Designing a nanobody against a fish CARD domain-containing protein

The site on this target, a CARD domain-containing protein from Characoidei, posed a problem of mixed chemistry. Its helices presented nonpolar side chains (V69, V72, L73, I77, L99) among polar and charged ones (S31, D68, Q80, K81, K98), with loops at N33 and F104 alongside. A binder had to cover the greasy parts without stranding polar groups away from water.

The target sequence: LSADELSKVRLELIARVSEAVLKDVIDGLRSSNPPVLTGREANQILQANQVQEDRVGQLVDMVYNKGDVASVLMISILEQKDKHLTEKLDPEVKMNFKLQNNIFPC

The starting nanobody: QVQLVETGGGLVQPGGSLKLSCAASGSILSKSLNGWYRQAPGKQRELVATMYGGVTFNSEDSVKGRFTISRDNAKNTVYLQMNSLKPEDTAVYYCNAKSFRGGIRSYWGQGTQVTVSS

Structure prediction before any mutation:
Amino acid sequence: LSADELSKVRLELIARVSEAVLKDVIDGLRSSNPPVLTGREANQILQANQVQEDRVGQLVDMVYNKGDVASVLMISILEQKDKHLTEKLDPEVKMNFKLQNNIFPC
Amino acid sequence: QVQLVETGGGLVQPGGSLKLSCAASGSILSKSLNGWYRQAPGKQRELVATMYGGVTFNSEDSVKGRFTISRDNAKNTVYLQMNSLKPEDTAVYYCNAKSFRGGIRSYWGQGTQVTVSS
């Protein structure tokens, strides 16, 4: 489920995730308990790719292949680190954010 | 119609502890991303801790080692154990559950006040 949602936004993440946000996401995935990414995996993403878009693509693919738990946590960290990014994701994600925002006044 | 209700807030002295509870009206917590957020006066709401599938993450360096998220699936309840509390932890604490079925759906509680003061 969550891996499916991450796959749907792959192209948008490649286009919009900044270098700072990429590093924050990797740090978050390494510091989870238990860790989602190892140090080797983080180095592979950052050191084997010279182009930012390739780094983001590899991160997304690696997280997707790790399954729903990893994908859910990545989405959660992205929301914290760049709320405006999540607002610019595909329309299905935007529609769900509008639904979540109607809880407090009522 | 999912409802989340936070309890356990209150006034506590610096160095003290509180355990917050978030009870859900349905069996959604075990299949959702569970999170605790806080909002101090004049600040934006920030993630404190989250968990999914038995994996936990604390987003704030200032709370690492002091705050622990956990879940009791039998009671359909998520907890935040807060230790070594500091005045800077004063905030309204909100429980959140996110479902990823057919998109991202997010459910929030009304919040519980935590005040750390001598």
């Amino acid at each position: 489920l969550s891996a499916d949602e991450l796959s749907k936004v792959r192209l948008e993440l490649i286009a919009r995730v900044s270098e700072a946000v990429l590093k924050d996401v990797i740090d978050g995935l390494r510091s989870s308990n238990p860790p989602v990414l190892t140090g080797r995996e983080a180095n592979q993403i950052l050191q084997a790719n010279q182009v930012q878009e390739d780094r983001v693509g590899q991160l997304v693919d690696m997280v997707y292949n790790k399954g729903d738990v990893a994908s859910v946590l990545m989405i959660s960290i992205l929301e914290q680190k760049d709320k405006h990014l999540t607002e610019k994701l595909d329309p299905e994600v935007k529609m769900n954010f509008k639904l979540q925002n109607n809880i407090f006044p009522c | 119609q999912v409802q989340l209700v936070e309890t356990g807030g209150g006034l506590v002295q610096p160095g003290g502890s509180l355990k917050l509870s978030c009870a859900a009206s349905g069996s959604i917590l075990s299949k959702s991303l569970n999170g605790w957020y806080r909002q101090a006066p004049g600040k934006q709401r920030e993630l404190v801790a989250t968990m999914y599938g038995g994996v936990t993450f604390n987003s704030e360096d200032s709370v690492k080692g002091r705050f622990t998220i956990s879940r009791d699936n039998a009671k359909n309840t998520v907890y935040l154990q807060m230790n070594s509390l500091k005045p800077e932890d004063t905030a309204v604490y909100y429980c959140n559950a996110k479902s990823f079925r057919g998109g991202i759906r997010s459910y929030w509680g009304q919040g519980t006040q935590v005040t750390v003061s001598s």

All structures and outcomes here were computed, and none was tested in the laboratory. Positions run sequentially along each chain, without antibody numbering. Every edit was to the binder, and each mutant was compared with the parent sequence, meaning the best design up to that point.

Mutant 1 combined L to V at position 33, T to I at position 50 and F to L at position 100. Binder L33 had rested on target V72 and S76, T50 had grazed target L73 and S76, and F100 had lain against target V72. The mutant ranked about level, so the parent sequence stayed. In a shifted pose, I50 reached target L73, while the smaller V33 and L100 only brushed the helix. Gains and losses may have cancelled.

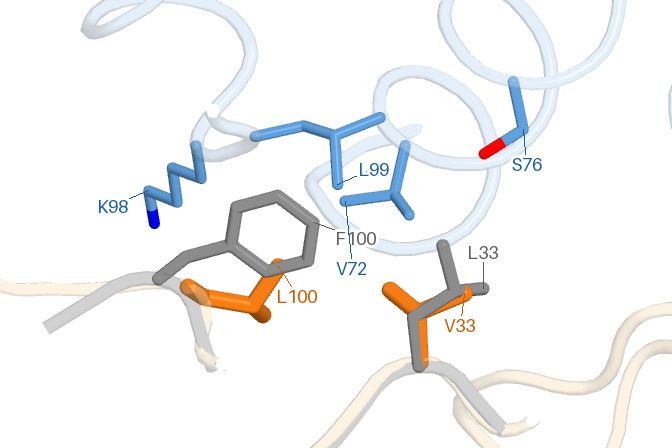
F to L at position 100 and L to V at position 33 near target V72, S76, K98 and L99, with the old binder laid onto the new pose (old side chains gray, new orange, target blue). These views use one predicted model apiece and draw its polar contacts as dashes; the text follows the consensus of the predictions, so the two can differ.

Mutant 2 changed Y to L at position 52, in CDR2, where the tyrosine had covered target D68, V69 and V72. The edit was predicted to weaken binding. No reliable pose emerged, but leucine plausibly lacked the breadth and polar tip to span both the valines and the aspartate.

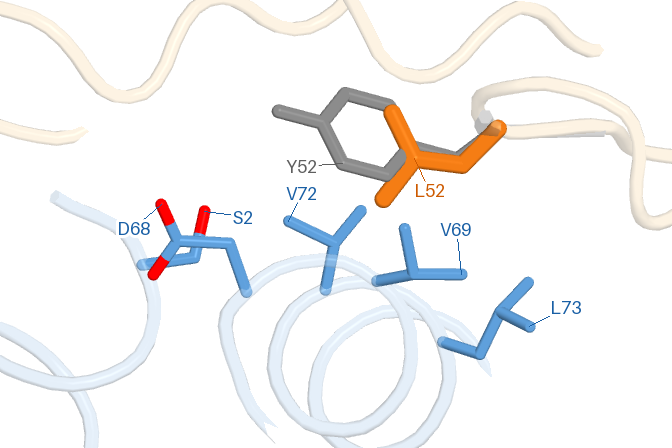
Y to L at position 52, laid onto the earlier pose, near target D68, V69, V72 and L73.

Mutant 3 changed F to Q at position 57, whose ring had lain on target G28 and I77. Predicted affinity was essentially unchanged, and the edit was not kept. Glutamine retained those neighbors, added target S32 and hydrogen-bonded to the G28 backbone. Polar bonding apparently made up for the lost ring.

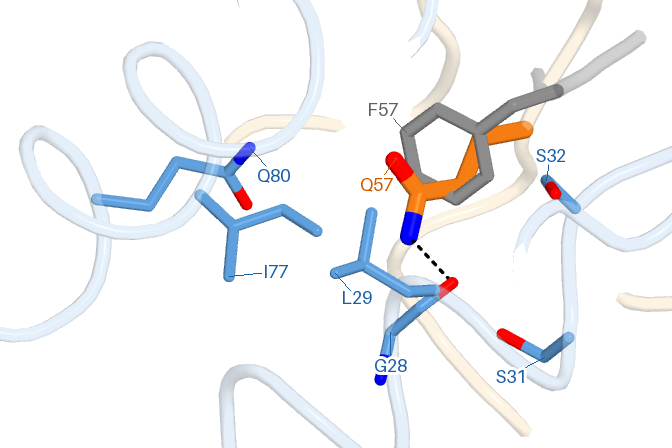
F to Q at position 57, near target G28, S31, S32, I77 and Q80.

Mutant 4 carried L to I at position 33, V to Y at position 55 and I to L at position 104. Binder L33 had touched target V72 and S76, V55 had sat against target P34, V69 and L73, and I104 had skimmed target N96. The combination ranked worse and could not be placed with confidence. Tyrosine may have been too bulky for the valine's niche, although no edit was isolated.

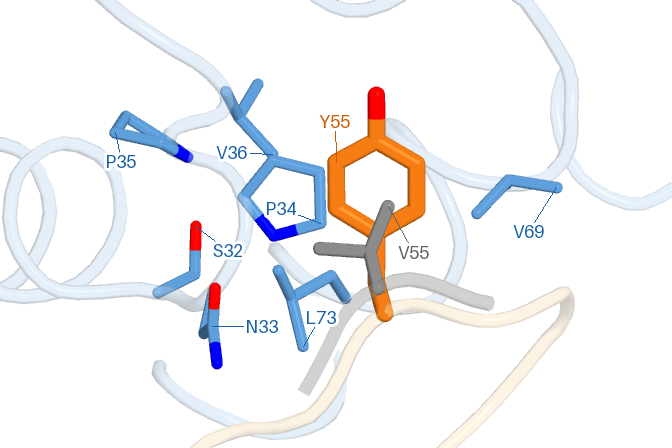
V to Y at position 55, near target P34, V36, V69 and L73.

Mutant 5 joined L to Y at position 33, Y to L at position 52 and F to H at position 57. The old residues had covered target V72 and S76, the patch around D68 and V69, and G28 and I77, respectively. It underperformed badly in silico, and its pose was uncertain. Leucine at 52 had already been unfavorable alone, and the larger drop suggested further cost from one or both companions.

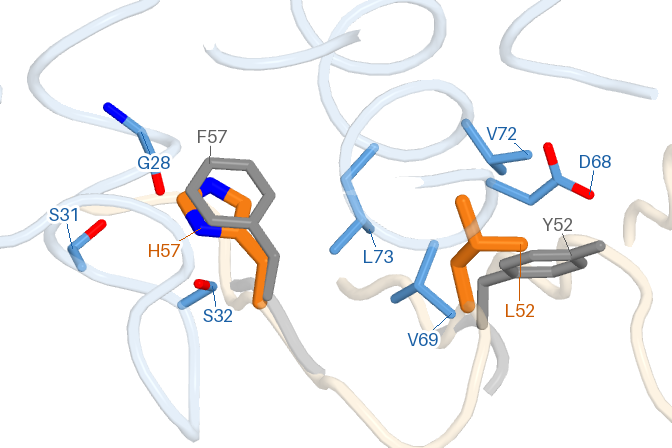
Y to L at position 52 and F to H at position 57, laid onto the earlier pose, near target G28, S32, D68, V69 and V72.

Mutant 6 changed T to K at position 56, where the binder's backbone had hydrogen-bonded to that of target N33. The edit was computed to be unfavorable, and no dependable pose was found. Lysine can make the same backbone bond, so the contacts did not explain this. Perhaps the branched threonine helped hold the backbone in shape.

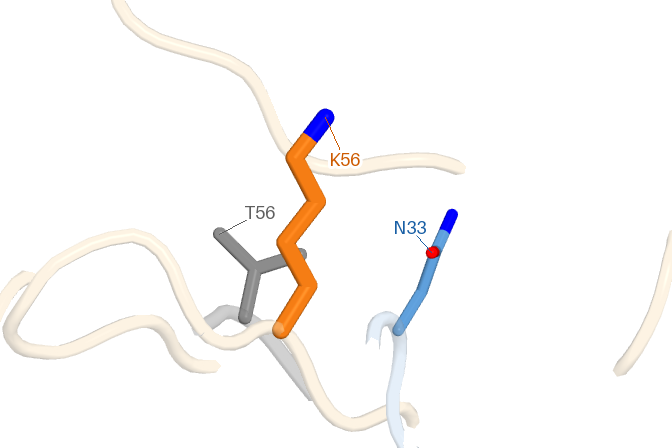
T to K at position 56, beside target N33.

Mutant 7 changed F to W at position 57, again replacing the ring on target G28 and I77. This was predicted to strengthen binding, and the mutant became the parent sequence. The pose shifted, and tryptophan extended the contact to target S32 and Q80. Glycine leaves a flat opening on a helix, which the broader ring probably covered more fully.

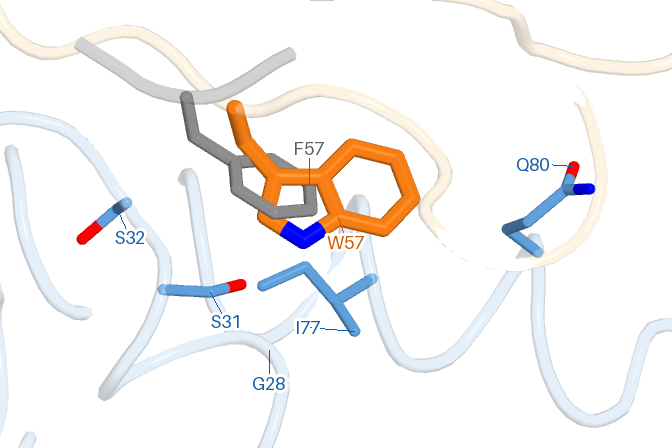
F to W at position 57, near target G28, S31, S32, I77 and Q80.

Mutant 8 changed K to E at position 98, in CDR3. This lysine had paired with target E79 in the starting design but had no lasting partner in the parent sequence. The mutant outperformed its parent in silico and replaced it. With another shift in pose, binder E98 formed a salt bridge to target K98 (the shared number is coincidental), and binder Y52 regained contact with target D68. Reversing the charge likely turned an idle, possibly repelled group into a complementary one.

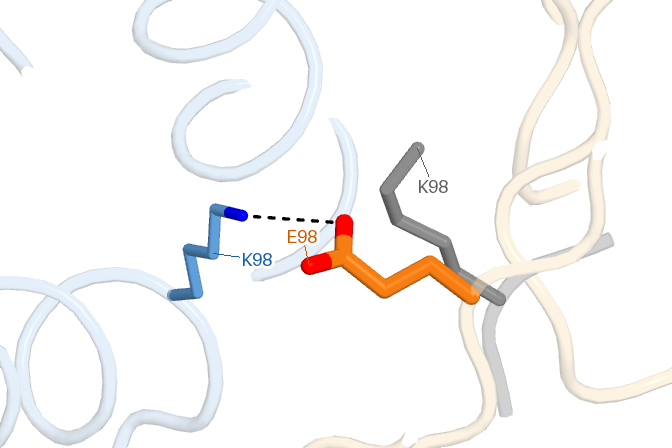
K to E at binder position 98, beside target K98.

Mutant 9 changed G to R at position 102, which had lightly touched target F104. The ranking hardly moved, and glycine stayed. Arginine found no consistent partner, so its charge presumably had nothing to contribute.

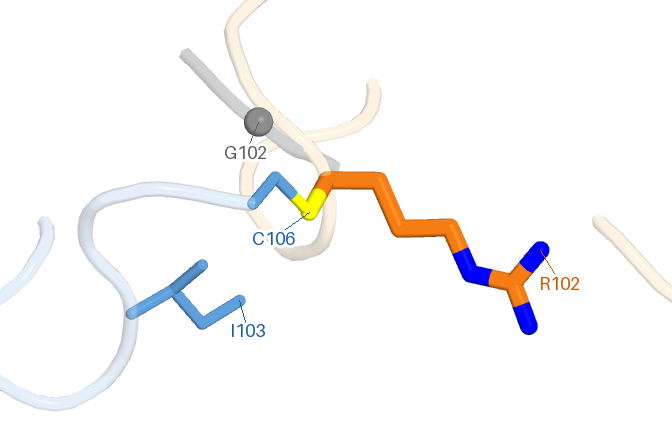
G to R at position 102, near target I103 and C106.

Mutant 10 changed V to M at position 55, where valine now rested on target P34 and V69. Predicted affinity was much lower. Methionine kept those neighbors and also reached target V36 and L73, so lost contacts were not the explanation. A long, flexible chain may have crowded a niche suited to a compact one, as was suspected for tyrosine. Touching more of the target did not guarantee a better design.

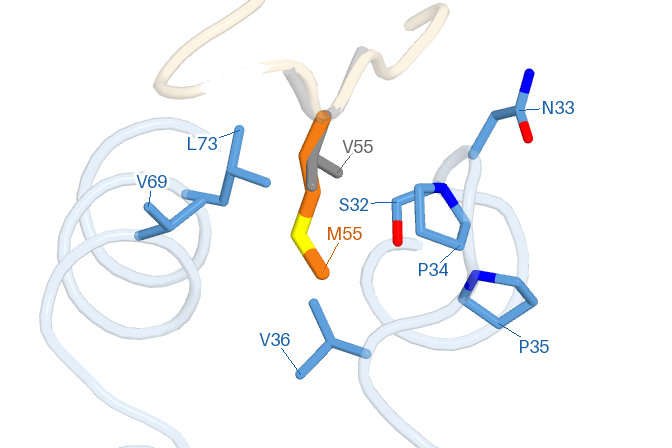
V to M at position 55, near target P34, V36, V69 and L73.

Mutant 11 changed K to R at position 31, a CDR1 residue with no regular target contact. The edit was computed to be neutral and was set aside. Arginine did form a salt bridge with target D68 and lean on target F104, but the cost of shedding water may have offset these gains.

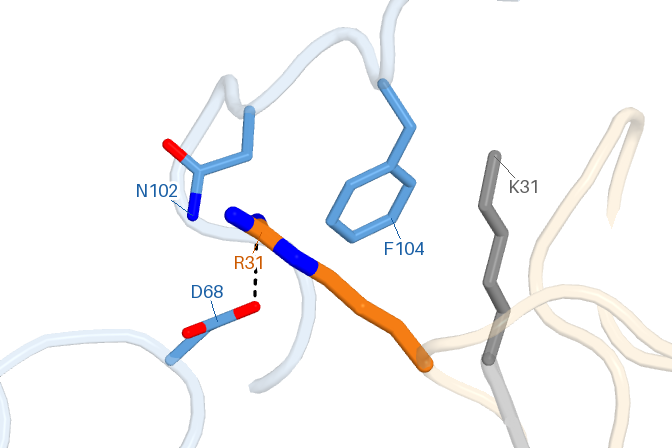
K to R at position 31, near target D68, N102 and F104.

Mutant 12 changed L to F at position 29, also clear of the target. It ranked alongside the parent sequence, which was retained. Phenylalanine made no stable contact either, and although binder F100 now met target F104, that brought no evident benefit.

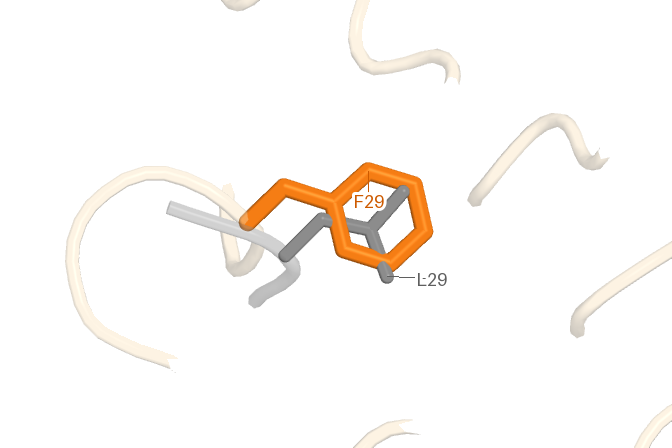
L to F at position 29, with no target residue close enough to draw.

Mutant 13 combined L to F at position 29, K to R at position 31 and F to Y at position 100. The first two positions had lacked firm contacts, while F100 had lain on target V72, K98 and L99. This mutant ranked better, and all three edits entered the parent sequence. Binder Y100 stayed on target V72 and L99 and hydrogen-bonded to target K98. Binder R31 met target F104, W57 gained target K81, and F29 remained out of contact. Since the other edits were neutral singly, the new hydroxyl was the likeliest cause, but it was never tried alone and the edits may have cooperated.

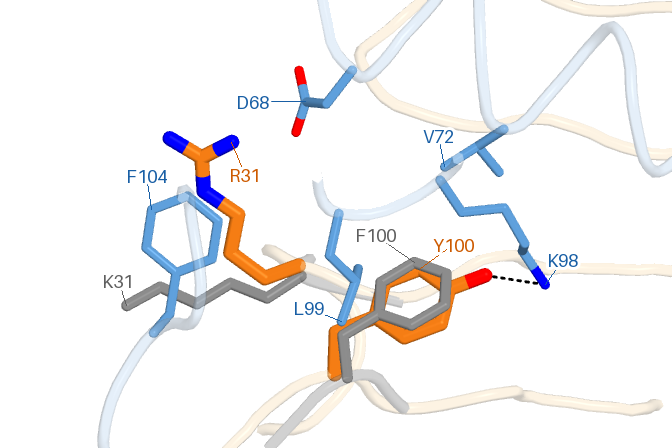
F to Y at position 100 and K to R at position 31, near target D68, V72, K98, L99 and F104.

Mutant 14 made the edits W to Y at position 57, E to K at position 98 and Y to F at position 100. Binder W57 had stretched from target G28 to K81, hydrogen-bonding to S31 and the G28 backbone, while E98 and Y100 had both engaged target K98. Binding was predicted to weaken sharply. Binder Y57 kept only target G28 and I77, the lysine barely reached target E79, and F100 touched target V72 and K98 without a hydrogen bond. Binder R31 and G102 also lost target F104, and Y52 lost its hydrogen bond to target D68. The loss of so much polar bonding probably mattered, though the blame could not be divided.

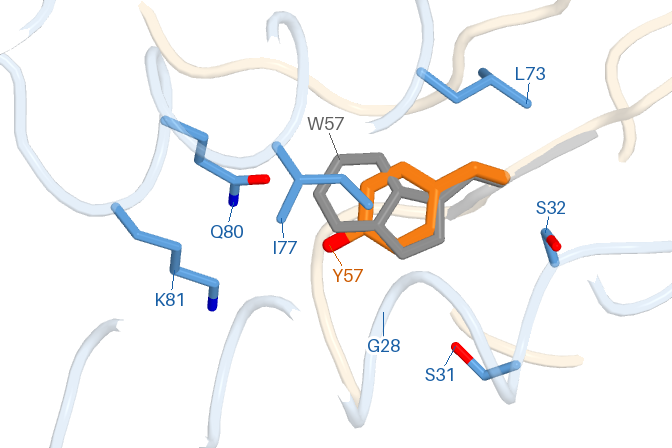
W to Y at position 57, near target G28, S31, S32, I77, Q80 and K81.

Mutant 15 carried Y to F at position 52, T to N at position 56 and I to S at position 104. Binder Y52 had hydrogen-bonded to target D68 while covering V69 and V72, T56 had held the backbone of target N33, and I104 had nestled against target M95 and L99. The set was computed to be highly unfavorable, and no trustworthy pose resulted. Removing a hydroxyl, a branched side chain and a nonpolar contact could each have contributed.

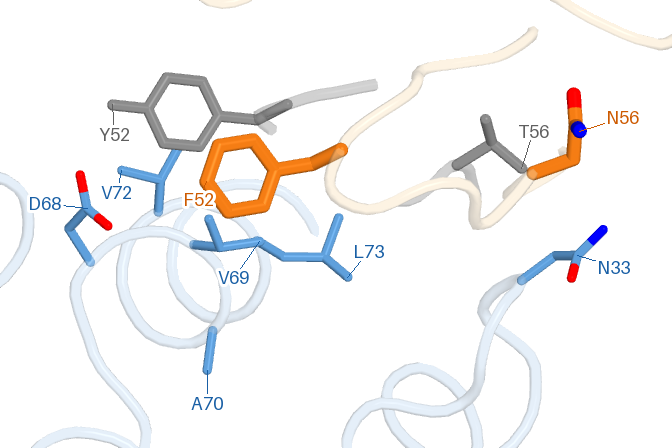
Y to F at position 52 and T to N at position 56, laid onto the earlier pose, near target N33, D68, V69 and V72.

Mutant 16 combined L to M at position 33, Y to N at position 100 and G to P at position 102. Binder L33 had touched target V72, Y100 had engaged target V72, K98 and L99, and G102 had made a backbone hydrogen bond with target F104. It ranked far worse. The pose moved, and although M33 added target S76, N100 kept only target L99 and P102 lost contact. Binder W57 also lost its hydrogen bonds and its contact with target K81. Asparagine was probably too short, and proline restricts a loop and has no backbone NH, but their effects were not separated.

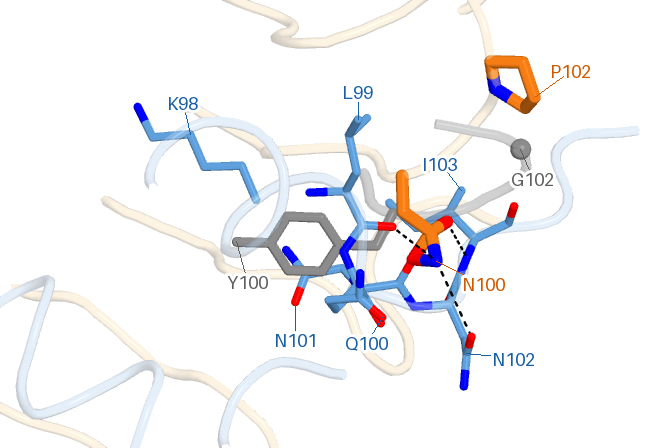
Y to N at position 100 and G to P at position 102, with the old binder laid onto the new pose, near target K98, L99, N102 and I103.

The best design was therefore mutant 13, carrying F29, R31, W57, E98 and Y100. It ranked far better than the starting nanobody, although its predicted interface was only moderately confident.

Its sequence: QVQLVETGGGLVQPGGSLKLSCAASGSIFSRSLNGWYRQAPGKQRELVATMYGGVTWNSEDSVKGRFTISRDNAKNTVYLQMNSLKPEDTAVYYCNAESYRGGIRSYWGQGTQVTVSS

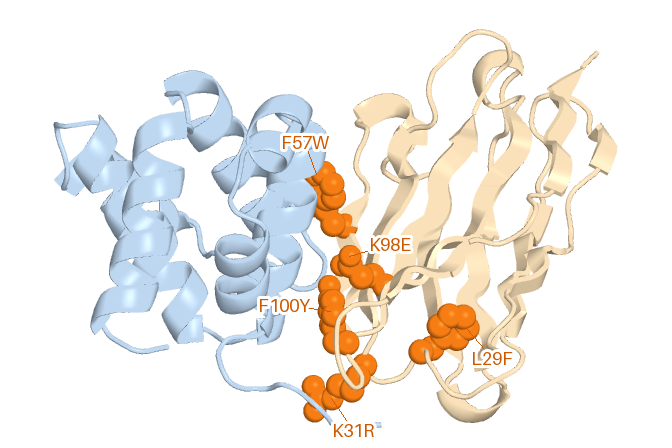
The whole final complex, with the target pale blue, the binder pale orange and side chains that differ from the start as orange spheres.

The predictions favored an interface carried by CDR2 and CDR3, using groups that combine nonpolar surface with hydrogen bonding. In CDR2, that meant tryptophan at 57 over target G28 and I77, tyrosine at 52 across target D68, V69 and V72, a compact valine at 55 by target P34, and threonine at 56 beside target N33. In CDR3, they favored glutamate at 98 facing target K98 and, on evidence from combined edits, tyrosine at 100 bonding to the same lysine. The best design also kept glycine at 102 by target F104 and nonpolar isoleucine at 104 against target M95 and L99. The clearest things to avoid were leucine at 52, a longer side chain at 55, and lysine at 56 or 98, while proline at 102 and small polar residues at 100 or 104 remained suspects from combined edits only.